Nanobody design against a chagasin-domain protein: notes on side chains at the interface

Target, a proteinase inhibitor I42 chagasin domain-containing protein from Clostridium felsineum (possibly one domain of it): MNSKDYGILLITTGINKIKLGEEVWIILDGNPSTGYNWKLDFEDSGIYRVQESFFLPSRTESVGTKGKAIWILKATDKGETVVSLNYARSFDKKPIKNVAYSIVVE

Starting design, a nanobody, with residues numbered sequentially along each chain shown: QVQLQESGGGLVQPGGSLRLSCAASGFTFSDYVMRWYRQAPGEEREFVAFINQNGDSTNYADSVKGRFTISRDNGKNTLYLQMNSLKPEDTAVYFCVAIDSSVIQSWGQGTQVTVSS

Predicted starting complex, target first:
Amino acid sequence: MNSKDYGILLITTGINKIKLGEEVWIILDGNPSTGYNWKLDFEDSGIYRVQESFFLPSRTESVGTKGKAIWILKATDKGETVVSLNYARSFDKKPIKNVAYSIVVE
Amino acid sequence: QVQLQESGGGLVQPGGSLRLSCAASGFTFSDYVMRWYRQAPGEEREFVAFINQNGDSTNYADSVKGRFTISRDNGKNTLYLQMNSLKPEDTAVYFCVAIDSSVIQSWGQGTQVTVSS
């Protein structure tokens, strides 16, 4: 019997309380054909690591231009940190979008 | 409907090898990223391996790096896990998982791998 689930999605509007060892997901809209990509600004806090990152193009588009950028993080130690991501071109230091997630691993 | 069916599990001695397969149907397989997970009795499910849509990006849990290889054949709609140098700690039910553009994980039924003398 097959089953389905969602990953645990981080939110920007509050503190994300997560368990040690837990996988948590960041899902952001993107369009890499424009030259803009989401980049995670990793600081080695020891509290989490990026387990996976990938892009899923929209199924409604025959050319994979729009879609979702996904990071799956693993909580590796107890503590508090902020995960920051920027939407920018590879050669441009000025992002046009920023997001941040406050996490507490307990 | 996403349908996933694992096979290739069994009993093997420590140091042995197994190759797991996951047959996929009911969806366009090449549009999906795929994962292997495992679950030992009384334990939570544990990430094992990841492969992207065309197979050019993979990632592994530290506990299996260098011993396990994830691969896919999009022409046969099949995901694989080659497991070498098996240890008793690898004993678990192994699941394949598909992640679609709606970011929903669809799980197979699982196949048992037992590593024992």
């Amino acid at each position: 019997m097959n089953s389905k689930d969602y990953g645990i999605l981080l939110i920007t509007t509050g503190i994300n309380k997560i368990k040690l060892g837990e996988e948590v997901w960041i899902i952001l809209d993107g369009n890499p054909s424009t030259g803009y990509n989401w980049k995670l600004d990793f600081e080695d806090s020891g509290i989490y690591r990026v387990q996976e990152s990938f892009f899923l193009p929209s199924r409604t588009e025959s050319v994979g231009t729009k879609g979702k950028a996904i990071w799956i993080l693993k909580a590796t130690d107890k503590g508090e940190t902020v995960v920051s991501l920027n939407y920018a071109r590879s050669f441009d230091k000025k992002p046009i979008k920023n997001v941040a997630y406050s996490i507490v691993v307990e | 409907q996403v349908q996933l069916q694992e096979s290739g599990g069994g009993l093997v001695q420590p140091g042995g090898s197994l190759r797991l397969s996951c047959a996929a149907s009911g969806f366009t397989f090449s549009d999906y990223v795929m994962r292997w997970y495992r679950q030992a009795p009384g334990e939570e499910r544990e990430f094992v391996a990841f492969i992207n849509q065309n197979g050019d990006s993979t990632n592994y849990a530290d506990s299996v790096k260098g011993r396990f290889t994830i691969s896919r054949d999009n022409g046969k709609n099949t995901l694989y896990l080659q497991m070498n140098s098996l240890k008793p700690e690898d004993t678990a039910v192994y699941f394949c998982v598909a992640i679609d553009s709606s970011v929903i994980q669809s799980w197979g039924q699982g196949t048992q791998v037992t590593v024992s003398s």

The structures and the outcomes in these notes are all computed, not measured, so real binding could differ from what is described.

(1) The first mutant carried one change in CDR3, S101W. It was less likely to bind than the starting design, by the model. Ser101 had only light contact with the target's Leu56, Pro57, Arg59 and Lys68. Trp101 packed against Arg59 alone, and two contacts elsewhere disappeared: the hydrogen bond from binder Tyr32 to Arg59 and the packing of binder Trp107 on target Ser3. The large indole may simply have been a poor fit here, since it gained one partner and no broad contact. The starting design remained the working design.

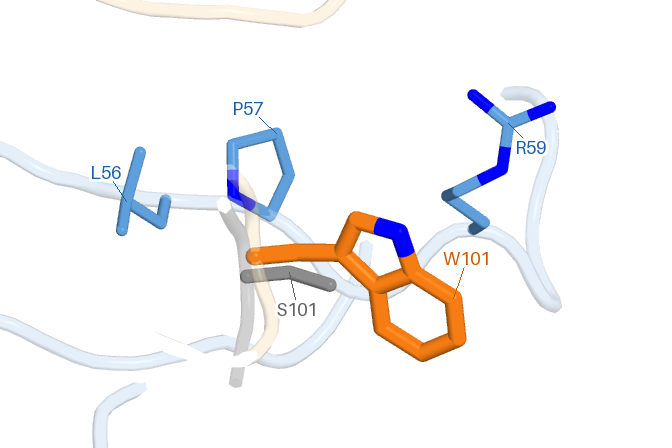
Close-up of S101W with target residues Leu56, Pro57 and Arg59; the old side chain is gray, the new one orange and the target's residues blue. The close-ups each come from a single predicted structure, whose polar contacts are dashed; the text follows the consensus of the predictions, so the two can differ.

(2) The next mutant combined Y32H in CDR1 with I99F and S106A in CDR3. By the model, it was much less likely to bind than the working design. Before the changes, Tyr32 hydrogen-bonded to target Arg59, Ile99 packed on target Trp25, and Ser106 lightly touched Ser3 and Lys4. Afterwards the model could not place the binder reliably, so there are no new contacts to read. Phenylalanine is bulkier than isoleucine, which may have upset the fit near Trp25, but the three changes cannot be separated. None was kept.

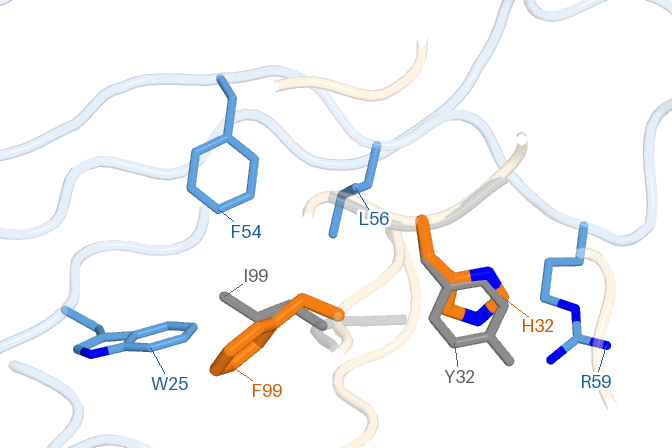
Close-up of I99F and Y32H laid onto the earlier design's pose, with target residues Trp25, Phe54, Leu56 and Arg59.

(3) N59Y was a single change in CDR2. The mutant was far less likely to bind, by the model, than the working design. The side chain of Asn59 had hydrogen-bonded to the backbone of target Gln51; with tyrosine there, the model gave no dependable placement of the binder. Tyrosine can also hydrogen-bond, so its much greater size is the likelier problem. Asn59 stayed.

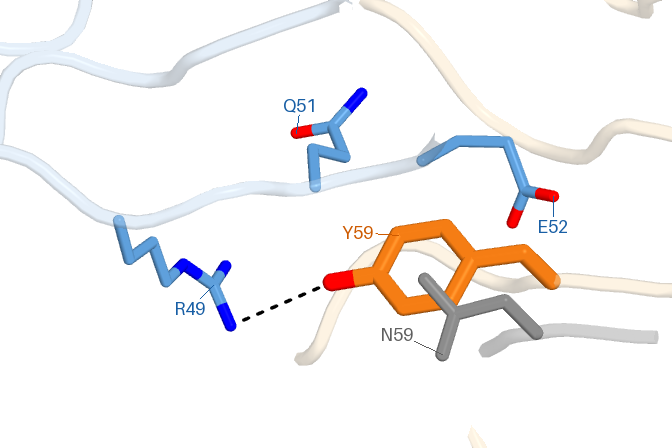
Close-up of N59Y with target residues Arg49, Gln51 and Glu52.

(4) I104D, again a single change, put an acid in CDR3. The model rated this mutant less likely to bind than the working design. Ile104 had packed on target Lys4 and Tyr6. Asp104 kept Lys4, added a salt bridge to it, and lost Tyr6. Nearby, binder Val103 gained packing on Lys68, while binder Gln105 lost both of its hydrogen bonds to target Asp5 and binder Trp107 lost its own to the same residue. A new negative charge close to Asp5 probably caused repulsion that the salt bridge did not repay. The working design was unchanged.

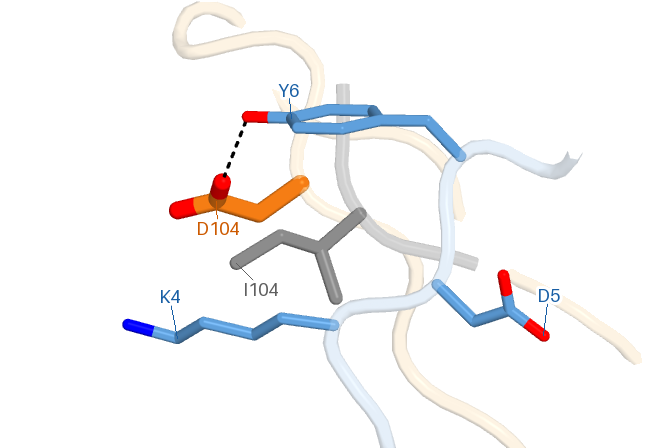
Close-up of I104D with target residues Lys4, Asp5 and Tyr6.

(5) Three changes came together here: F50Y in CDR2, with D100Y and S106G in CDR3. The mutant was much less likely to bind than the working design, by the model. Phe50 had packed on target Glu52 and Phe54, while Asp100 and Ser106 made only light contacts, the first with Leu56 and Arg59, the second with Ser3 and Lys4. No trustworthy arrangement of the mutant emerged. D100Y removed a negative charge near the positive Arg59, which may have weakened attraction, though the blame cannot be assigned to one change. All three were dropped.

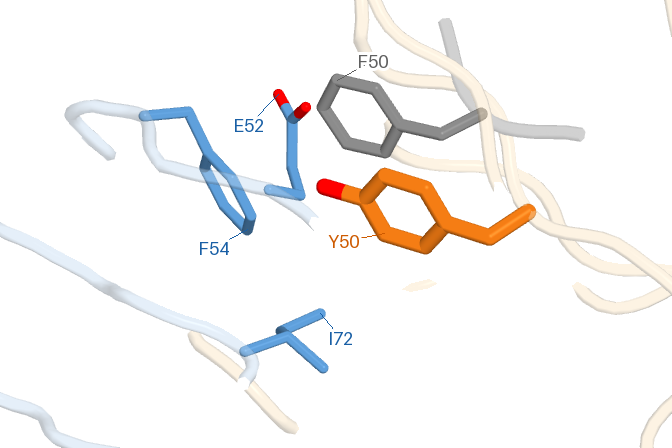
Close-up of F50Y with target residues Glu52, Phe54 and Ile72.

(6) S102D, I104D and Q105K altered CDR3 at three positions. By the model, the result was less likely to bind than the working design. Residue 102, which had hardly met Tyr6, now hydrogen-bonded to it through its backbone. Asp104 packed on Lys4 but not on Tyr6. Lys105 still packed on Trp25, yet both of the hydrogen bonds that Gln105 had made to Asp5 were gone. Val103 gained Tyr6, whereas Trp107 lost its packing and backbone hydrogen bond with Ser3 and its hydrogen bond to Asp5. Two added acids near Asp5 may have been unfavorable, even with a lysine beside them. The working design stood.

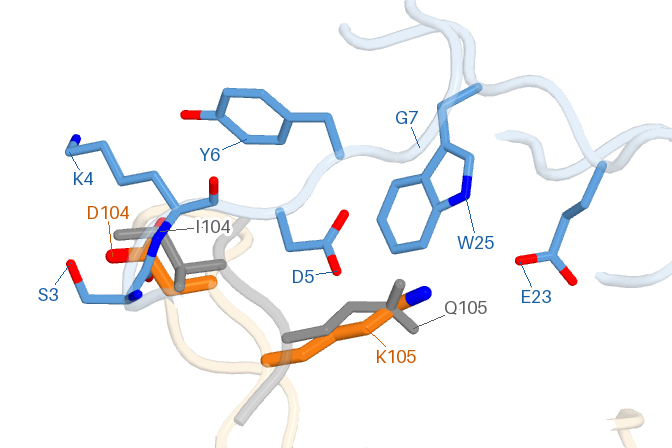
Close-up of Q105K and I104D with target residues Ser3, Lys4, Asp5, Tyr6, Gly7, Glu23 and Trp25.

(7) This mutant joined Q53I in CDR2 to I99V and I104D in CDR3. It too was less likely to bind than the working design, by the model. The side chain of Gln53 had hydrogen-bonded to the backbone of target Phe55; Ile53 held no lasting contact. Val99 still packed on Trp25, and Asp104 again paired with Lys4 and lost Tyr6. Gln105 and Trp107 each lost a hydrogen bond to Asp5. An aliphatic side chain cannot hydrogen-bond, so Q53I probably carried a cost, but its share is unknown. Nothing was carried forward.

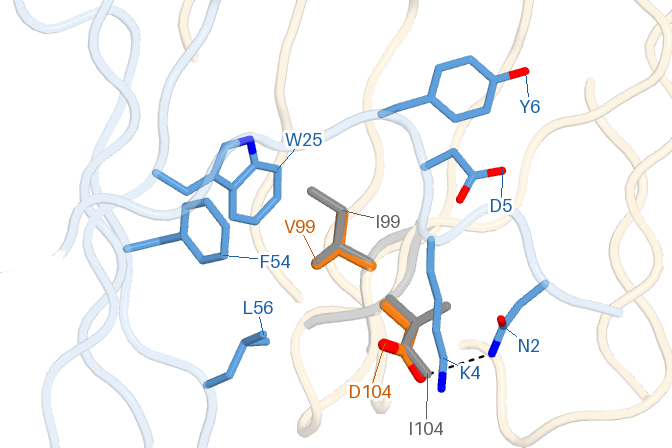
Close-up of I104D and I99V with target residues Asn2, Lys4, Asp5, Tyr6, Trp25, Phe54 and Leu56.

(8) F50N and N59Q changed two CDR2 positions at once. The model made this mutant far less likely to bind than the working design. Phe50 had packed on Glu52 and Phe54, and Asn59 had hydrogen-bonded through its side chain to the backbone of Gln51. The model found no reliable position for the mutant, so the contacts do not explain the drop, and neither change can be blamed alone. Phe50 and Asn59 remained.

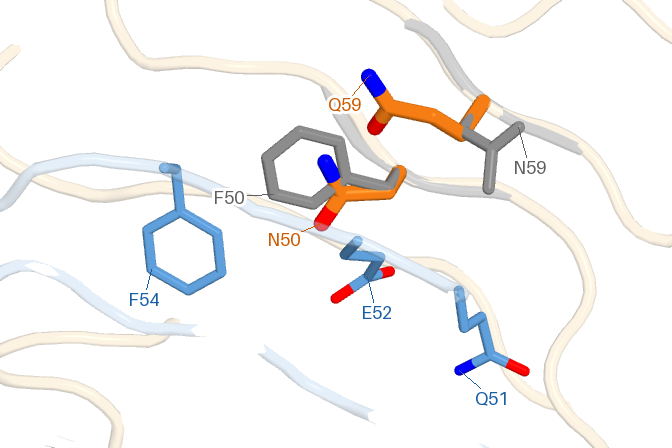
Close-up of N59Q and F50N laid onto the earlier design's pose, with target residues Gln51, Glu52 and Phe54.

(9) V103I and S106A were both in CDR3. Together they left the mutant much less likely to bind than the working design, by the model. Val103 had sat against target Trp25, Ile27 and Ile70, a greasy patch, while Ser106 lightly touched Ser3 and Lys4. Once more the binder's placement was uncertain. Isoleucine is only slightly larger than valine, but a tightly packed spot might not tolerate even that; S106A may also have contributed. Both were set aside.

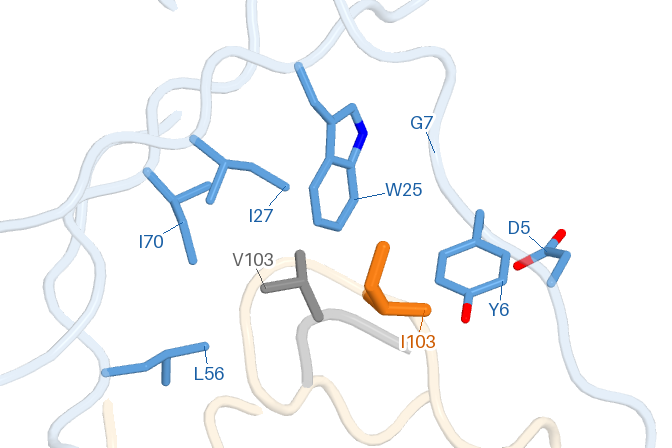
Close-up of V103I laid onto the earlier design's pose, with target residues Asp5, Tyr6, Gly7, Trp25, Ile27, Leu56 and Ile70.

(10) Y32I and V33I in CDR1 were combined with F50G in CDR2. The mutant was far less likely to bind, by the model, than the working design. Tyr32 had hydrogen-bonded to Arg59, Val33 had packed on Phe54 and Leu56, and Phe50 on Glu52 and Phe54. The model gave no believable pose for the replacements. Glycine has no side chain with which to make up for the lost ring, a probable cost, although the effects of the three changes are mixed. The working design was still the starting one.

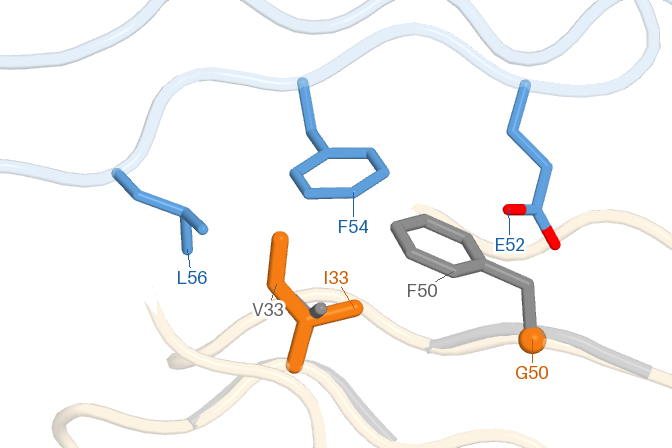
Close-up of V33I and F50G laid onto the earlier design's pose, with target residues Glu52, Phe54 and Leu56.

(11) R35K in CDR1 came with S101Y and S106N in CDR3. This mutant was more likely to bind than the working design, by the model. Arg35 had formed salt bridges with target Glu23 and Glu52; Lys35 kept the one with Glu52. Tyr101 packed across Leu56, Pro57, Ser58, Gly67 and Lys68, where serine had only brushed the surface, and its backbone hydrogen-bonded to Lys68. Asn106 packed on Lys4. The hydrogen bond from Tyr32 to Arg59 was lost. Tyrosine's broad aromatic ring offers far more surface than serine, which may have helped, but no single change was tested alone. All three entered the working design.

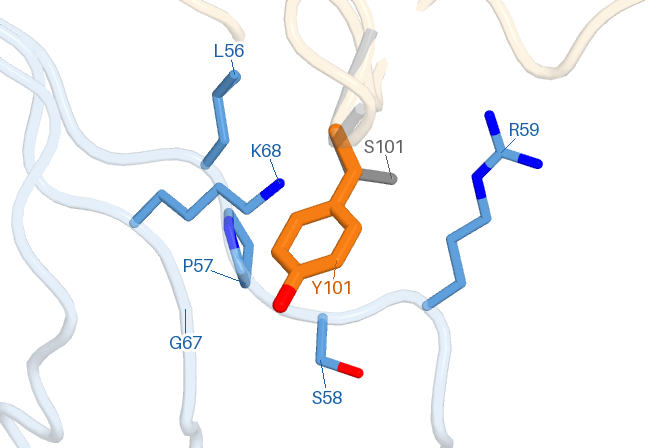
Close-up of S101Y with target residues Leu56, Pro57, Ser58, Arg59, Gly67 and Lys68.

(12) D100Y and I104M were then made in CDR3 of the new working design. The mutant was much less likely to bind than its parent, by the model. In that parent, Asp100 formed a salt bridge with target Arg59, and Ile104 packed on Lys4 and Tyr6. The mutant had no well-defined pose. Tyrosine carries no charge to pair with Arg59, a plausible loss, but I104M may have mattered as well. Asp100 and Ile104 were retained.

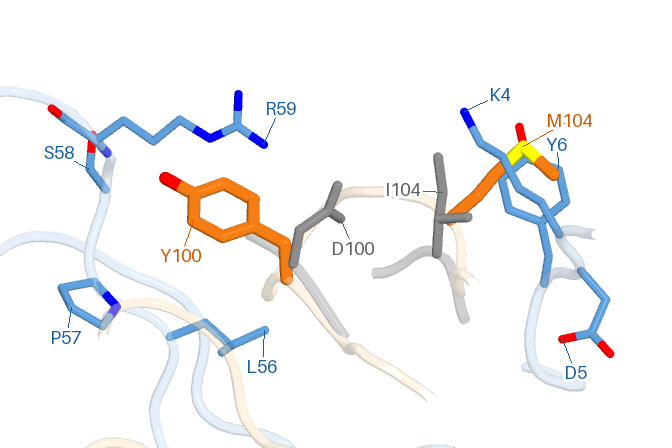
Close-up of I104M and D100Y laid onto the earlier design's pose, with target residues Lys4, Asp5, Tyr6, Leu56, Pro57, Ser58 and Arg59.

(13) D100T, Y101A and I104T trimmed or neutralized three CDR3 side chains. By the model, the mutant was far less likely to bind than the working design. Thr100 lost the salt bridge to Arg59 and only grazed Leu56. Ala101 held none of the contacts that Tyr101 had made, and Thr104 kept Tyr6 but not Lys4. Further off, binder Arg45 lost a salt bridge with Asp5, Phe47 its packing on Glu52, and Gln105 a hydrogen bond to Asp5. Alanine is probably too small to cover the surface that tyrosine had covered, though the three changes acted together. None was adopted.

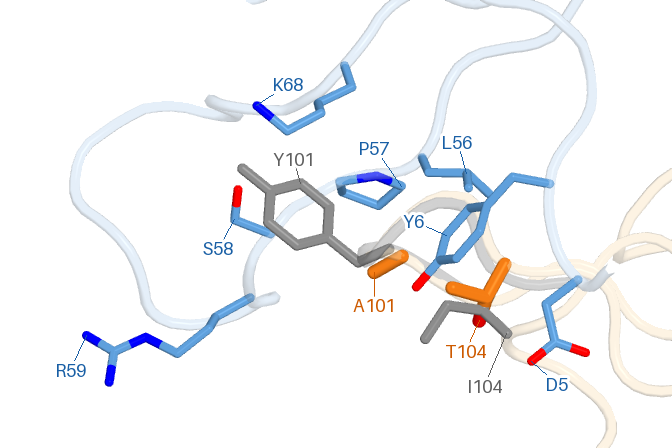
Close-up of Y101A and I104T with target residues Asp5, Tyr6, Leu56, Pro57, Ser58, Arg59 and Lys68.

(14) Q105L was tested by itself. The mutant was much less likely to bind, by the model, than the working design. Gln105 had hydrogen-bonded to Asp5, including backbone to backbone, and had packed on Trp25. With leucine, the model no longer settled on a dependable pose. Leucine is close to glutamine in size but has no polar group, so the lost polarity is the likely cost. Gln105 stayed.

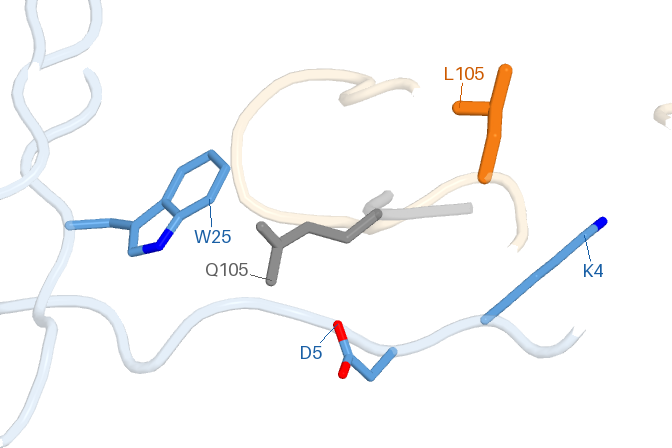
Close-up of Q105L laid onto the earlier design's pose, with target residues Lys4, Asp5 and Trp25.

(15) Q53Y in CDR2 was paired with Y101W in CDR3. This mutant was far less likely to bind than the working design, by the model. Tyr53 gave up the hydrogen bond to the backbone of Phe55, made one to the backbone of Pro57, and packed on Pro57 and Arg59. Trp101 kept every contact listed for Tyr101. Binder Val33 moved from Phe54 to Leu56, Tyr37 exchanged its contacts with Glu23 for a hydrogen bond to Glu52, and Glu44 gained a salt bridge with Arg49. So many contacts were kept or replaced that they do not explain so large a drop. The working design was unaltered.

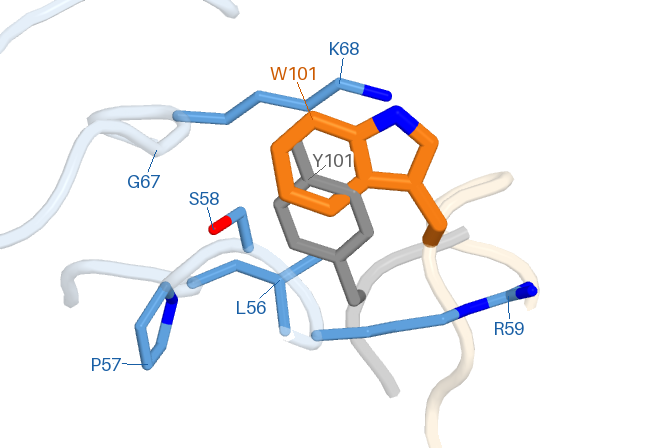
Close-up of Y101W with target residues Leu56, Pro57, Ser58, Arg59, Gly67 and Lys68.

(16) F50N returned as a single change, now beside Lys35, Tyr101 and Asn106. The mutant was more likely to bind than the working design, by the model. Phe50 had packed on Glu52 and Phe54; Asn50 hydrogen-bonded to Glu52. Val33 gained Leu56, Lys35 gained packing on Phe54, and Tyr37 gained a hydrogen bond to Glu52. In exchange, Asn59 lost its hydrogen bond to the backbone of Gln51, and Ile104 lost Tyr6. A polar amide probably suits the charged Glu52 better than a greasy ring does. Asn50 joined the working design.

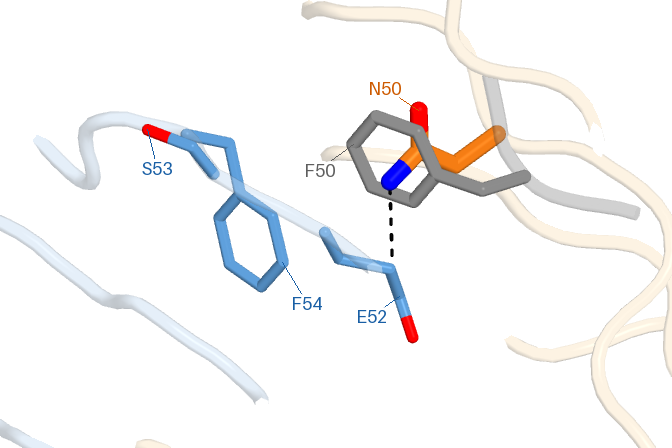
Close-up of F50N with target residues Glu52, Ser53 and Phe54.

(17) D56G and N59Q were both in CDR2. Together they made the mutant more likely to bind than the working design, by the model. Residue 56 had no lasting contact with the target before or after. Asn59 had lightly touched Gln51, Glu52 and Ser53; Gln59 packed on Glu52 and hydrogen-bonded to Ser53, including its backbone. Binder Tyr37 also gained a hydrogen bond to Gln51. Glutamine keeps asparagine's amide on a longer side chain, and that extra reach may have helped, though D56G could have had a part. Both changes were carried forward.

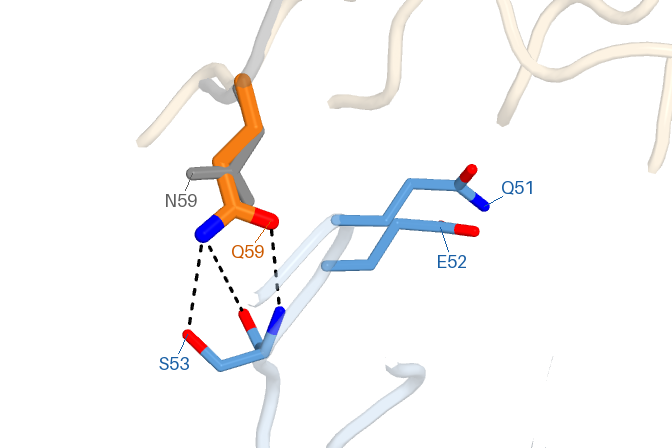
Close-up of N59Q with target residues Gln51, Glu52 and Ser53.

(18) G56D restored the earlier aspartate, alongside I99V and Q105R in CDR3. The mutant was far less likely to bind than the working design, by the model. Residue 56 still met nothing steadily. Val99 only skimmed Trp25, where Ile99 had packed on Trp25, Phe54 and Leu56. Arg105 kept Trp25 and added salt bridges with Asp5 and Glu23, plus packing and a backbone hydrogen bond with Asp5. Val103 gained Ile27 but lost Tyr6 and Lys68; Ile104 regained Tyr6, Trp107 regained its backbone hydrogen bond with Ser3, and Tyr37 lost Gln51. Valine's smaller side chain may have left the greasy patch less well covered, a loss the new charge pairs did not offset. None of the three was kept.

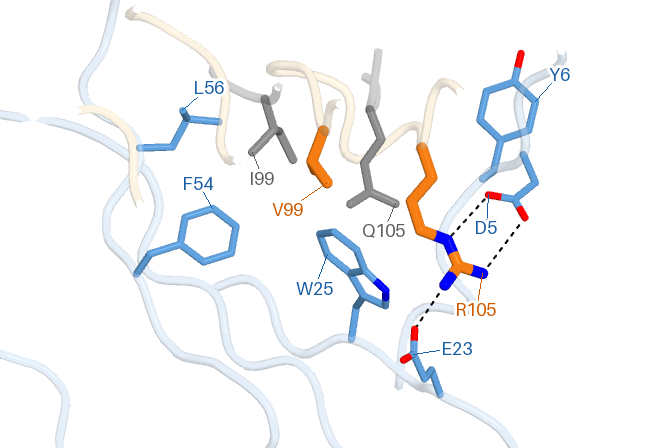
Close-up of Q105R and I99V with target residues Asp5, Tyr6, Glu23, Trp25, Phe54 and Leu56.

(19) Q59N and Y101S returned two positions to their starting residues. The mutant was much less likely to bind than the working design, by the model. Asn59 lightly touched Gln51 and Ser53, without the packing and hydrogen bonds of Gln59. Ser101 made only faint contact with Leu56, Pro57, Ser58, Arg59 and Lys68, and lost the backbone hydrogen bond to Lys68. Binder Asp31 gained packing on Arg59. Both new side chains were smaller, and the reduced contact probably mattered, in shares that cannot be told apart. Gln59 and Tyr101 stayed.

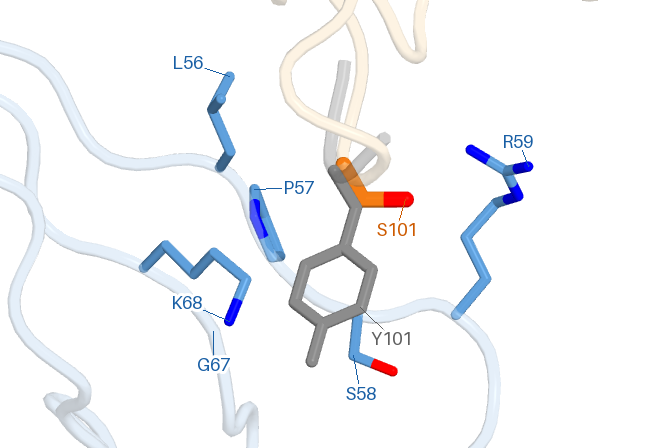
Close-up of Y101S with target residues Leu56, Pro57, Ser58, Arg59, Gly67 and Lys68.

The best design overall was therefore mutant 17, which differs from the start by R35K, F50N, D56G, N59Q, S101Y and S106N. It was far more likely to bind than the starting design, by the model, and its predicted interface was well defined.

Final design: QVQLQESGGGLVQPGGSLRLSCAASGFTFSDYVMKWYRQAPGEEREFVANINQNGGSTQYADSVKGRFTISRDNGKNTLYLQMNSLKPEDTAVYFCVAIDYSVIQNWGQGTQVTVSS

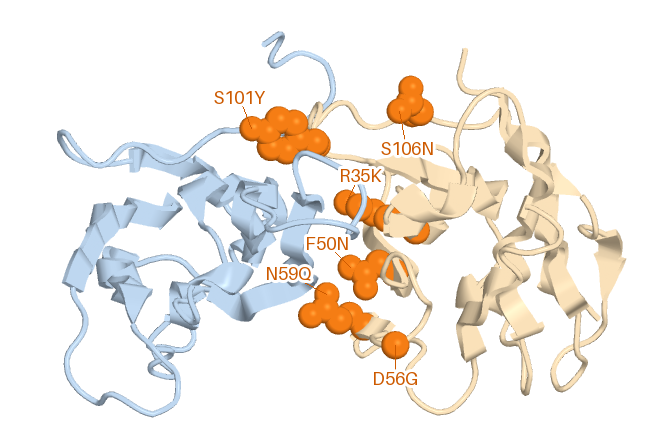
The whole final complex, with the target pale blue, the binder pale orange and the side chains that differ from the start shown as orange spheres.

What does this target want from a binder? The predictions favor a greasy center with polar and charged side chains around it. At the center, Ile99 and Val103 meet Trp25 and its neighbors, and Val33 meets Phe54 and Leu56. These positions seem to need aliphatic side chains of the present size, although every replacement there was tested in company. Around Glu52, the predictions favor a positive residue at 35, a small amide at 50 and a longer amide at 59. F50N helped alone, but only after other changes were in place; with N59Q on the starting design it had done badly, so context matters. Tyrosine at 59 is best avoided. At 101, a tyrosine that spreads over Pro57, Ser58, Gly67 and Lys68 looks best, with the caution that it was never tested alone; tryptophan there fared worse by itself. Position 100 seems to want its negative charge near Arg59, since every mutant that lost it did much worse, always alongside other changes. Gln53 is worth keeping for its hydrogen bond to the backbone of Phe55, again on evidence from combined changes. Near Asp5, keep Ile104 and Gln105: an acid at 104 and leucine at 105 each hurt alone, and the charged replacements at 105 came only in mutants that also did worse. The broader lesson is that a new salt bridge or a larger ring is not a gain in itself; the predictions favor side chains that add contact without disturbing the contacts around them.